# Substitutions in a nanobody against a CheW-like domain

Target, a CheW-like domain-containing protein from Gammaproteobacteria: MSEADILPSTTVRSQLIPLADMRLLLPTTCIAEIIDWQEAEAVDDAPAWWLGMLEWRGLRIPLLSFEAANGRAHGEVSRRGRIAVLNGIGGDPDLPFYALQLQGIPHLILVDQANIDTIAEAEESLPLVLESAMLQEQEVLIPDQDKLEALLKSTGITVSKLDEPSPGT

Starting binder, a nanobody, numbered sequentially along the chain shown: QVQLVESGGGLVQAEGSLRLSCLVSGDIFSLSTMGWYRQAPGKQREFVARINSLGLTRYADSVRGRFTISKDNSKKTLYLQMGSLQPEDTAVYYCRLGSSGDYWGQGTQVTVSS

Structure prediction before any mutation:
């Protein structure tokens, strides 16, 4: 009797996330909140993929373009787009959250071994994509969150509290 | 700090079975991509199997159909069920967490006798 015969099968609640010319697939547990569009505070000399900083739940968190971080153009931001606030997965206390600019409204989809198939491994042209897959006859990209968070860390991006008092108060 | 501890290696006869375990410390277990690699004496470390946060699995061609990767989020444990073992599967097996900034275990020896 193999150990595989006694392990529970899993269905993963996931979000199908619309971007420009691509759709991402992430487990719902990777997402802290989907919020409405808001204008980000610009950061001087930021790389093109670092769109700025957002105020969210008392924190300043970075807003990113996943397309631009992969070397693509992201175009003009649609005000109908949403922002996905993601949980950090690397355990870095300075990067507990970060946000992605979306080009539409994500929706829930259930993923299991029977309805998704890997198409291809990561490509040089999309360095932050772990793999592409076919889900219910649509191509989706699974982001490499480890590499994305490493990029943020190497750039020196940190999350901070908005309401920290001045010294002496 | 994340630490990975492999166990379950040992000596087994050809055509036998073995289950490797990798216990992961830390809260990021369920969100991370995890995998098994192996290194035989005098060879480079090679990929064996991977499982991502969506539960998608991938296997090296040499082990497909014989090995099964799985994880138990409640126990923070990654498994490799190895069946139909052959002498060429003899190696030190390593658990890996992540795809960048890599965390590796110390390895567990698997020896398959003819």
């Amino acid at each position: 009797m193999s150990e595989a015969d006694i392990l529970p099968s899993t269905t993963v609640r996931s979000q199908l996330i619309p971007l420009a010319d691509m759709r991402l697939l992430l487990p719902t547990t990777c997402i802290a909140e989907i919020i409405d569009w808001q204008e980000a505070e610009a950061v001087d000399d930021a790389p093109a993929w670092w769109l700025g900083m957002l105020e969210w739940r008392g924190l300043r968190i970075p807003l990113l373009s996943f397309e631009a971080a992969n070397g693509r153009a992201h175009g003009e931001v649609s005000r109908r787009g949403r922002i996905a606030v993601l949980n950090g997965i690397g355990g870095d206390p300075d990067l507990p959250f970060y946000a992605l600019q979306l080009q539409g409204i994500p929706h829930l989809i259930l993923v299991d071994q029977a309805n998704i198939d890997t198409i291809a491994e990561a490509e040089e042209s999309l360095p932050l994509v772990l793999e592409s897959a076919m889900l219910q006859e649509q191509e989706v990209l699974i982001p490499d969150q480890d590499k994305l968070e490493a990029l943020l860390k190497s750039t020196g991006i940190t999350v901070s509290k908005l309401d920290e008092p001045s010294p002496g108060t | 700090q994340v630490q990975l501890v492999e166990s379950g290696g040992g000596l087994v006869q050809a055509e036998g079975s073995l289950r490797l375990s990798c216990l992961v410390s830390g809260d990021i277990f369920s969100l991370s991509t995890m995998g098994w690699y192996r290194q035989a004496p005098g060879k480079q470390r090679e990929f064996v199997a991977r499982i991502n946060s969506l539960g998608l699995t991938r296997y090296a061609d040499s082990v497909r159909g014989r090995f099964t990767i799985s994880k138990d989020n409640s126990k923070k444990t990654l498994y490799l069920q190895m069946g139909s073992l052959q002498p060429e599967d003899t190696a030190v097996y390593y658990c890996r967490l992540g795809s960048s900034g890599d965390y590796w275990g110390q390895g567990t020896q698997v020896t398959v006798s003819s």

Every structure here is a computer model, and every verdict on binding is computed from such models rather than measured at the bench.

1. We begin in CDR2, with the starting binder as the parent sequence, and make two substitutions, S53R and G55N. The binder's S53 only grazes V12 and P27 of the target, while G55 makes a hydrogen bond to target Q113 through its own backbone. Does the binder bind the target better with this pair? No, worse, according to the prediction, so the parent sequence stays. The model settles on no reliable placement for either new residue, so there are no new contacts to read. One possible reason is size: both replacements are bulkier than the small residues they displace.

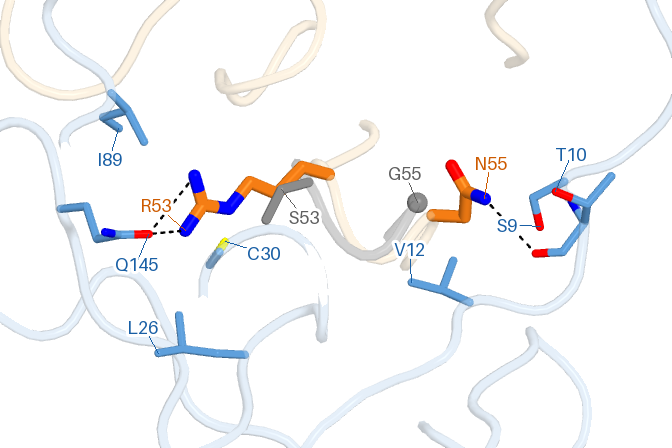
Close-up of S53R and G55N, with the old side chains gray, the new ones orange and target residues including V12, L26 and I89 blue. In every panel, a dashed line is a polar contact in that particular model; the description keeps to bonds found in a majority of the models.

2. Next come L54F in CDR2 and S99T in CDR3. L54 rests against target residues L25, P27 and I142. S99 hydrogen-bonds to D144, and its backbone bonds to D146. Could I trouble you to assess whether the pair makes this a better or a worse binder? A better one, by prediction, and the double variant becomes the parent sequence. F54 keeps all three of L54's neighbors and adds V12, L26 and V111. T99 keeps both hydrogen bonds and now also sits against D144. The gain comes despite losses elsewhere, among them the salt bridge from the binder's R50 to E121. The larger nonpolar ring probably suits this greasy patch, though the trial cannot divide the credit between the two changes.

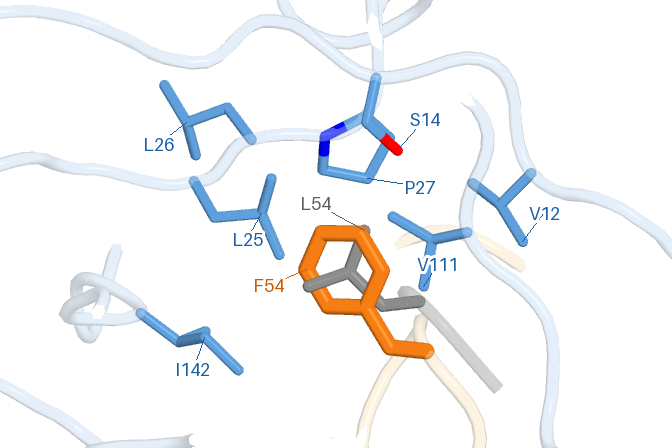
Close-up of L54F beside target residues V12, L25, L26, P27, V111 and I142.

3. Now trim two nonpolar side chains: I28V in CDR1 and L56S in CDR2. I28 lies against target I89, and L56 against I116, D117 and E131. True or false: with both substitutions, the binder is no longer predicted to bind as well as the parent sequence? True, and the modelled drop is large, so neither change is kept. No dependable contacts can be read for V28 or S56. Replacing L56 with a small polar residue plausibly gives up nonpolar contact with I116, but I28V changed too, and the trial does not separate them.

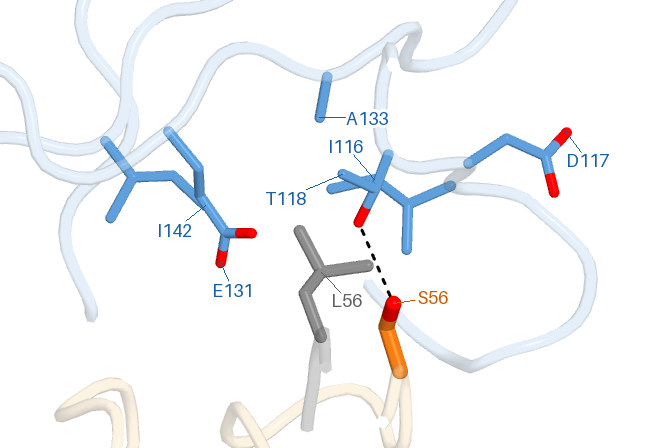
Close-up of L56S near target residues I116, D117 and E131.

4. Consider G55R together with T99I. G55 still has its backbone hydrogen bond to Q113. T99 has its bond to D144, its contact with that residue, and its backbone bond to D146. Relative to the parent sequence, is this variant a tighter or a looser binder? Looser, the model predicts, and the parent sequence stands. R55 reaches a new partner, T10, with a hydrogen bond and side-chain contact, but the link to Q113 is gone. I99 keeps only the backbone bond to D146. Isoleucine's side chain is purely hydrocarbon, so it cannot replace the lost hydrogen bond to D144, which may be part of the cost.

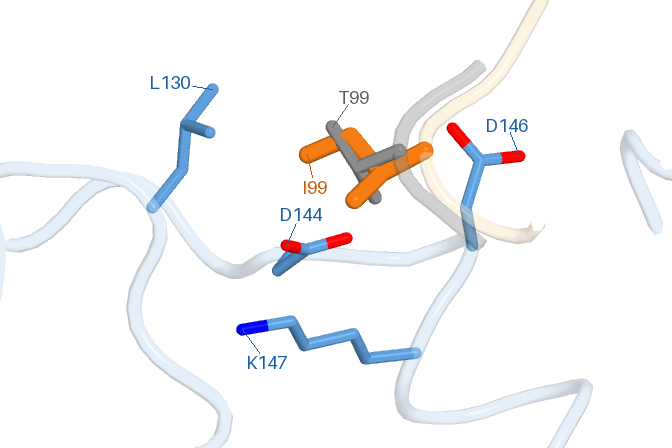
Close-up of T99I near target residues L130, D144, D146 and K147.

5. The same two positions again, with different chemistry: G55P and T99H. The old contacts are those just described. In what direction, if any, would the pair move predicted binding? Downward, so the parent sequence is unchanged. P55 finds no lasting partner on the target. H99 moves against L130 and holds its backbone bond to D146, but loses D144. Meanwhile the binder's R50 gains salt bridges with E121 and E131, and S100 picks up a bond to D144. These gains evidently do not rescue the score, and the contacts alone do not explain why.

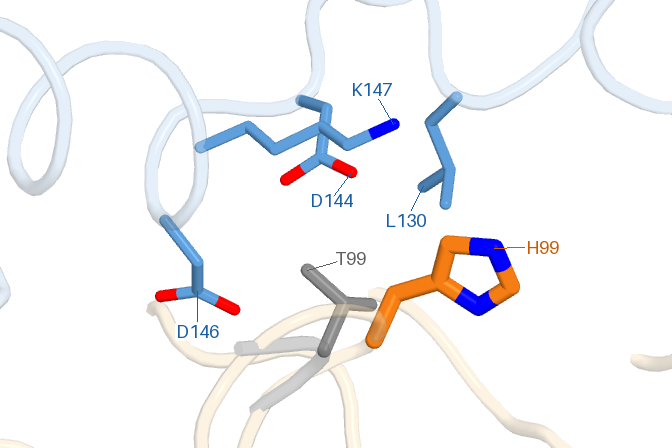
Close-up of T99H near target residues L130, D144, D146 and K147.

6. Turn to I28T in CDR1 and S100A in CDR3. I28 rests on I89, while the side chain of S100 hydrogen-bonds to the backbone of D146. Following these substitutions, how does the binder compare with the parent sequence? It is predicted to bind better, and it takes over as the parent sequence. T28 still touches I89 and adds a hydrogen bond to that residue's backbone. A100 gives up its bond but lies against D146 and K147. Threonine can offer both a methyl group and a hydroxyl, which may suit the spot beside I89. The two changes arrived together, so their shares are unknown.

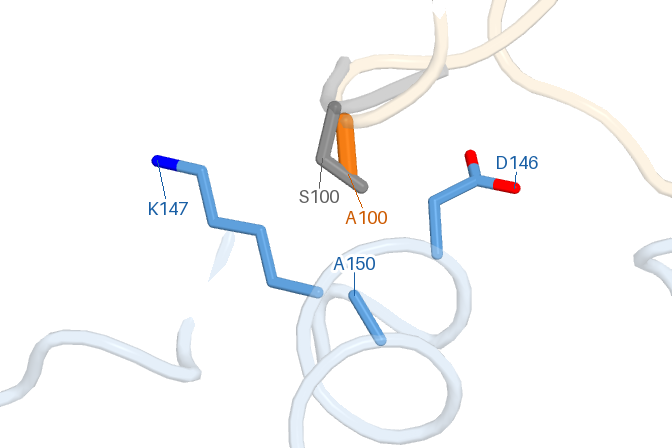
Close-up of S100A near target residues D146, K147 and A150.

7. Does the binder bind the target better with T33Y in CDR1 and T99H in CDR3? Before the change, T33 only skims L130 and D146, and T99 has its familiar contacts with D144 and D146. No, much worse, says the prediction, and both substitutions are dropped. Neither new residue is placed reliably, so what they touch is unknown. Both side chains are larger than threonine, and crowding is a reasonable guess, no more than that.

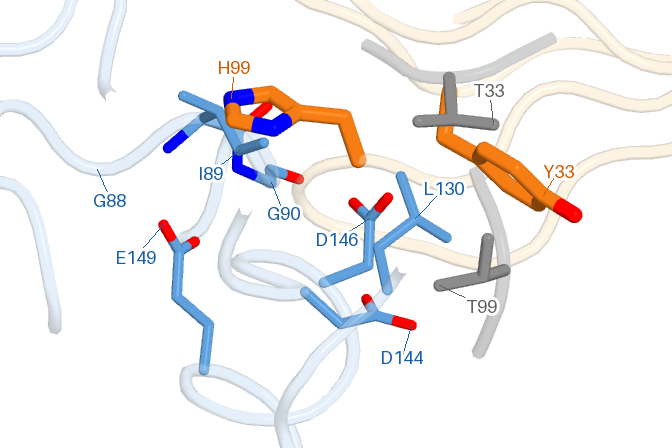
Close-up of T33Y and T99H, the variant laid onto the parent's pose, near target residues I89, L130, D144 and D146.

8. Suppose we put isoleucine back at position 28, as T28I, and shorten position 99 with T99A. T28 has its hydrogen bond to the backbone of I89 and its contact there; T99 holds D144 and D146. Does this turn the nanobody into a better or a worse binder? A far worse one, by prediction, so the parent sequence remains. I28 makes only faint contact with I89, G90 and G91. A99 touches G90 and keeps the backbone bond to D146, but loses D144. A100 also drops its contacts with D146 and K147, while R50 gains a salt bridge with E131. The likeliest reading is that the lost polar side chains matter, though the pair hides which matters more.

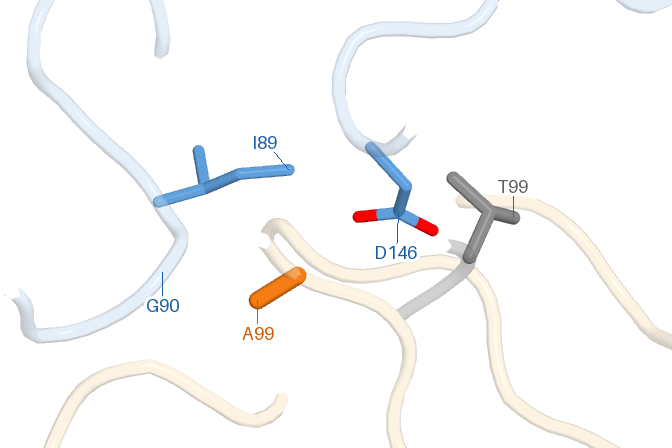
Close-up of T99A, the old binder laid onto the new pose, near target residues I89, G90 and D146.

9. What if the nonpolar CDR2 pair changes, by F54V and L56N? F54 touches V12, L25, L26, P27, V111 and I142, and its backbone bonds to Q113. L56 rests on I116. True or false: the binder is now expected to bind less well than the parent sequence? True, and by a wide margin; the parent sequence is retained. The model gives no trustworthy view of V54 or N56. Valine is smaller than phenylalanine, and asparagine is polar where leucine is not, so lost nonpolar contact is a fair inference.

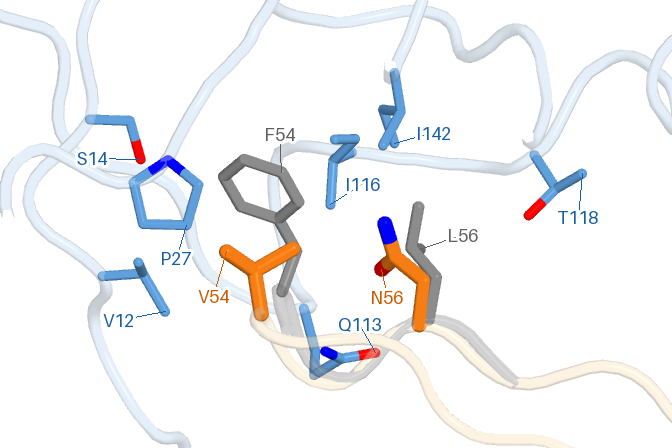
Close-up of F54V and L56N, the variant laid onto the parent's pose, near target residues V12, P27, I116 and I142.

10. Take R50I in CDR2 with T99Y in CDR3. At this stage R50 lies along L130, and T99 has its contacts with D144 and D146. Is the variant a tighter or a looser binder than the parent sequence? Looser, and predicted to be so by a large amount, so nothing is carried forward. No firm position emerges for I50 or Y99. Isoleucine removes a positive charge close to the target's acidic E121 and E131, which may hurt, but the much larger Y99 could equally be at fault.

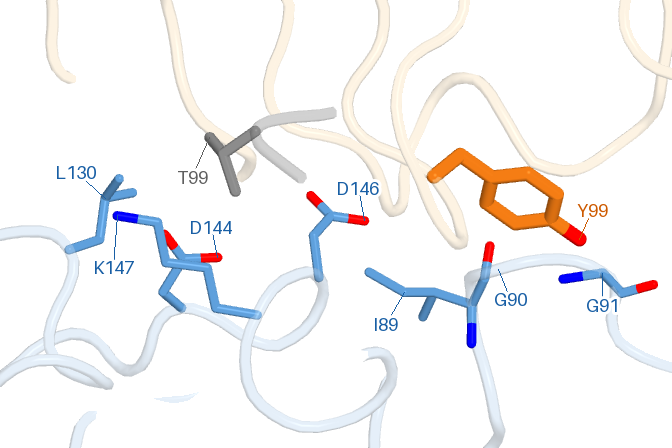
Close-up of T99Y, the variant laid onto the parent's pose, near target residues G90, L130, D144 and D146.

11. Here are two gentle changes, L31I in CDR1 and A100S in CDR3. L31 sits against T29, C30 and I89; A100 sits against D146 and K147. In what direction, if any, would they move binding? No clear direction: predicted binding stays about level, and the parent sequence is kept. I31 touches the same three residues as L31. S100 exchanges its side-chain contacts for a hydrogen bond to the backbone of D146, and R50 gains a salt bridge with E131. Leucine and isoleucine are equal in size and both nonpolar, which fits the quiet result.

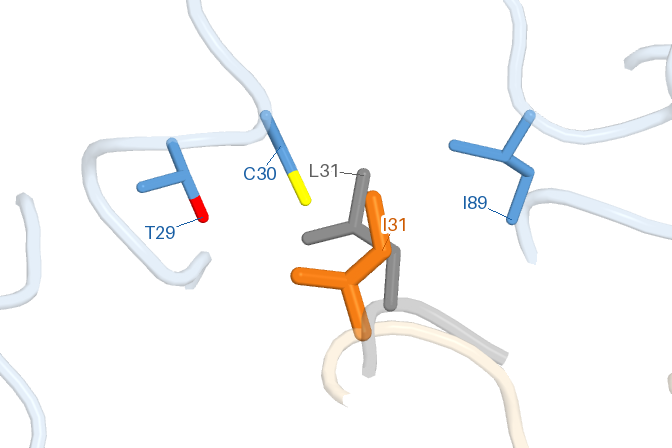
Close-up of L31I near target residues T29, C30 and I89.

12. Now S53D and F54Y, neighbors in CDR2. S53 lightly touches V12 and P27, and F54 has its broad nonpolar contacts plus the backbone bond to Q113. How does the variant compare with the parent sequence? It is predicted to bind far worse, and the parent sequence holds its place. Neither D53 nor Y54 has a pose we can rely on. Tyrosine keeps the aromatic ring but adds a hydroxyl, and aspartate brings a charge; either could sit poorly among nonpolar residues.

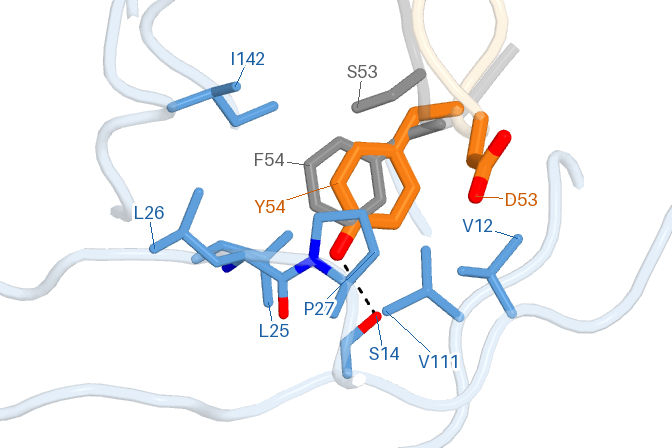
Close-up of S53D and F54Y near target residues V12, L25, L26, P27, V111 and I142.

13. Does the binder bind the target better with F54P and L56Y? F54 still covers its six target residues and bonds to Q113, and L56 still meets I116. No, far worse, on the model's reckoning, and both are set aside. Again the new residues have no credible placement. Proline lacks phenylalanine's aromatic ring and much of its bulk, a plausible handicap at 54, but Y56 may contribute as well.

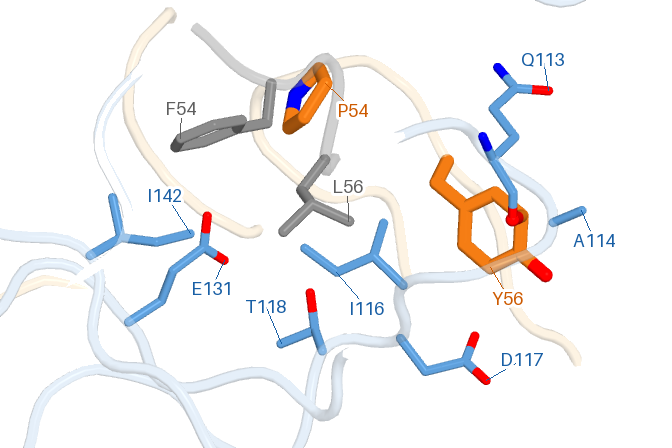
Close-up of F54P and L56Y near target residues Q113, I116, D117 and I142.

14. Let us try small polar replacements, N52S and G55T. The binder's N52 hydrogen-bonds to E131, and G55 has its backbone bond to Q113. A better or a worse binder? Much worse, by prediction, so the parent sequence continues. S52 just brushes L130 and E131, T55 just brushes Q113, and both hydrogen bonds are gone. Serine's shorter side chain may reach E131 less well; T55 adds bulk where glycine had none.

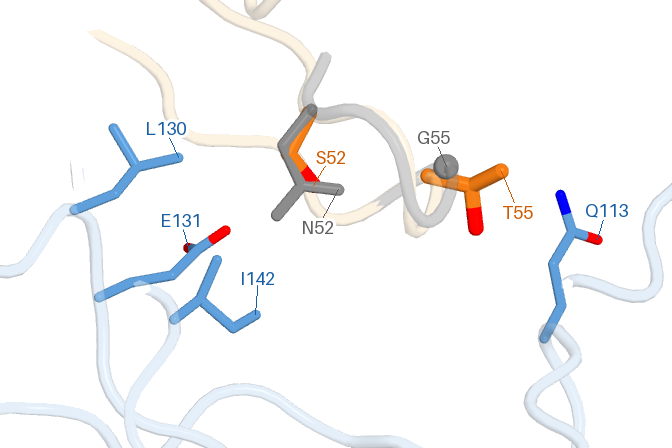
Close-up of N52S and G55T near target residues Q113, L130 and E131.

15. N52P and R58Y come next. N52 has its bond to E131, and R58 forms a salt bridge with E121 and rests against it. True or false: this variant is predicted to fall behind the parent sequence? True, and far behind, so neither substitution survives. No contacts can be trusted for P52 or Y58. Tyrosine carries no positive charge to pair with E121, a likely part of the loss, although N52P is tangled up in it.

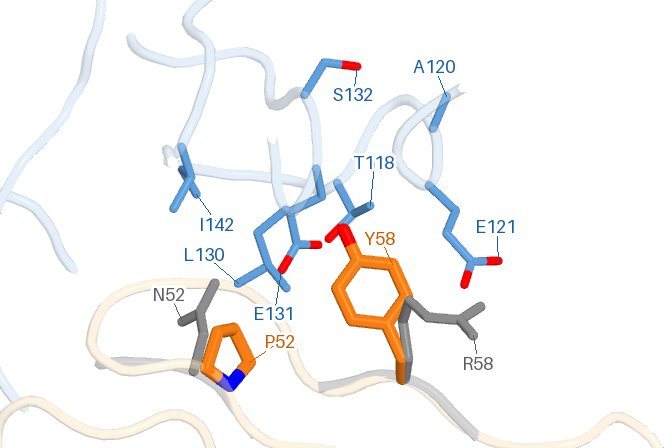
Close-up of N52P and R58Y, the variant laid onto the parent's pose, near target residues E121, L130 and E131.

16. What of S32R in CDR1 with S53A in CDR2? S32 merely skims I89, and S53 makes slight contact with V12 and P27. Tighter or looser than the parent sequence? Tighter, the model predicts, and this variant becomes the parent sequence. R32 lies against I89, hydrogen-bonds to its backbone and forms a salt bridge with D146. A53 makes the same slight contacts as before. T28 loses its contacts with I89 and N52 its bond to E131, while R50 gains a salt bridge with E131. A positive charge meeting the acidic D146 is the probable benefit, though S53A is not tested alone.

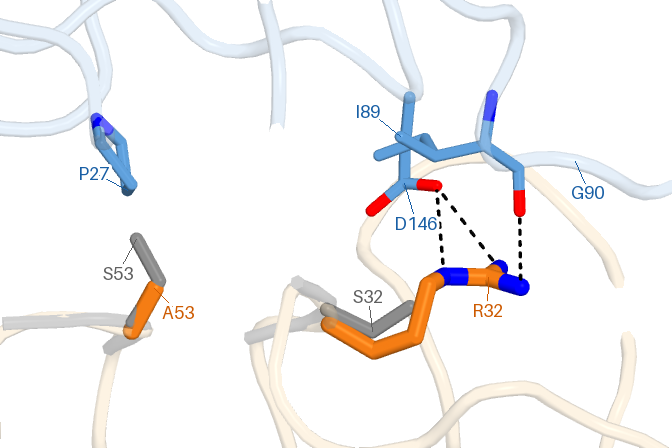
Close-up of S32R and S53A near target residues P27, I89, G90 and D146.

17. Finally, A53P and F54L. A53 slightly touches V12 and P27; F54 covers V12, L25, L26, P27, V111 and I142. In what direction would these move binding? Downward, by prediction, and the parent sequence stays. P53 touches what A53 touched. L54 keeps L25, P27 and I142 but loses V12, L26 and V111. T28 and N52 regain their hydrogen bonds, to I89's backbone and to E131, yet the result is still worse. The smaller, non-aromatic leucine probably fills the patch less fully.

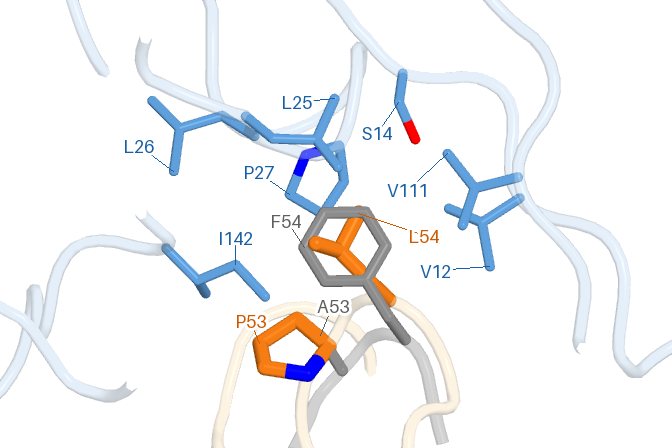
Close-up of A53P and F54L near target residues V12, L25, L26, P27, V111 and I142.

The overall best is therefore the variant from trial 16, which carries T28, R32, A53, F54, T99 and A100 and is predicted to bind far better than the starting binder.

Final binder: QVQLVESGGGLVQAEGSLRLSCLVSGDTFSLRTMGWYRQAPGKQREFVARINAFGLTRYADSVRGRFTISKDNSKKTLYLQMGSLQPEDTAVYYCRLGTAGDYWGQGTQVTVSS

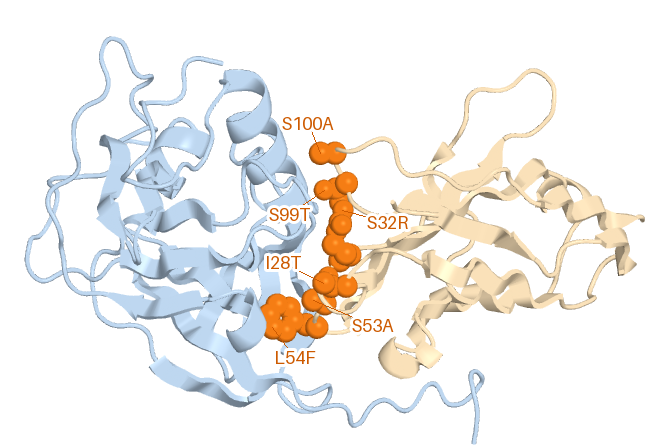
The whole final complex, with the target pale blue, the binder pale orange and the side chains that differ from the start shown as orange spheres.

So what does this target want from a binder? The predictions favor a large, nonpolar aromatic at 54, against V12, L25, L26, P27, V111 and I142; leucine, valine, proline and tyrosine all appear in weaker variants. They favor leucine at 56, beside I116, over serine, asparagine or tyrosine. Glycine at 55 is best left alone, since all four replacements add a side chain and all four variants fall.

Around this core, charge and polarity count. Arginines at 32, 50 and 58 face acidic D146, E131 and E121. Threonine at 99 holds D144, and isoleucine, histidine and alanine each lose that bond. Asparagine at 52 is worth keeping, though its bond to E131 comes and goes without deciding the outcome. Small residues suit 53, while 31 and 100 seem to tolerate close substitutes.

Most of these substitutions were tested in pairs, so the lessons for single positions are inferences. The safest advice the predictions support is to keep the nonpolar CDR2 contact full, keep the positive charges opposite the acidic residues, and avoid bulk at 55.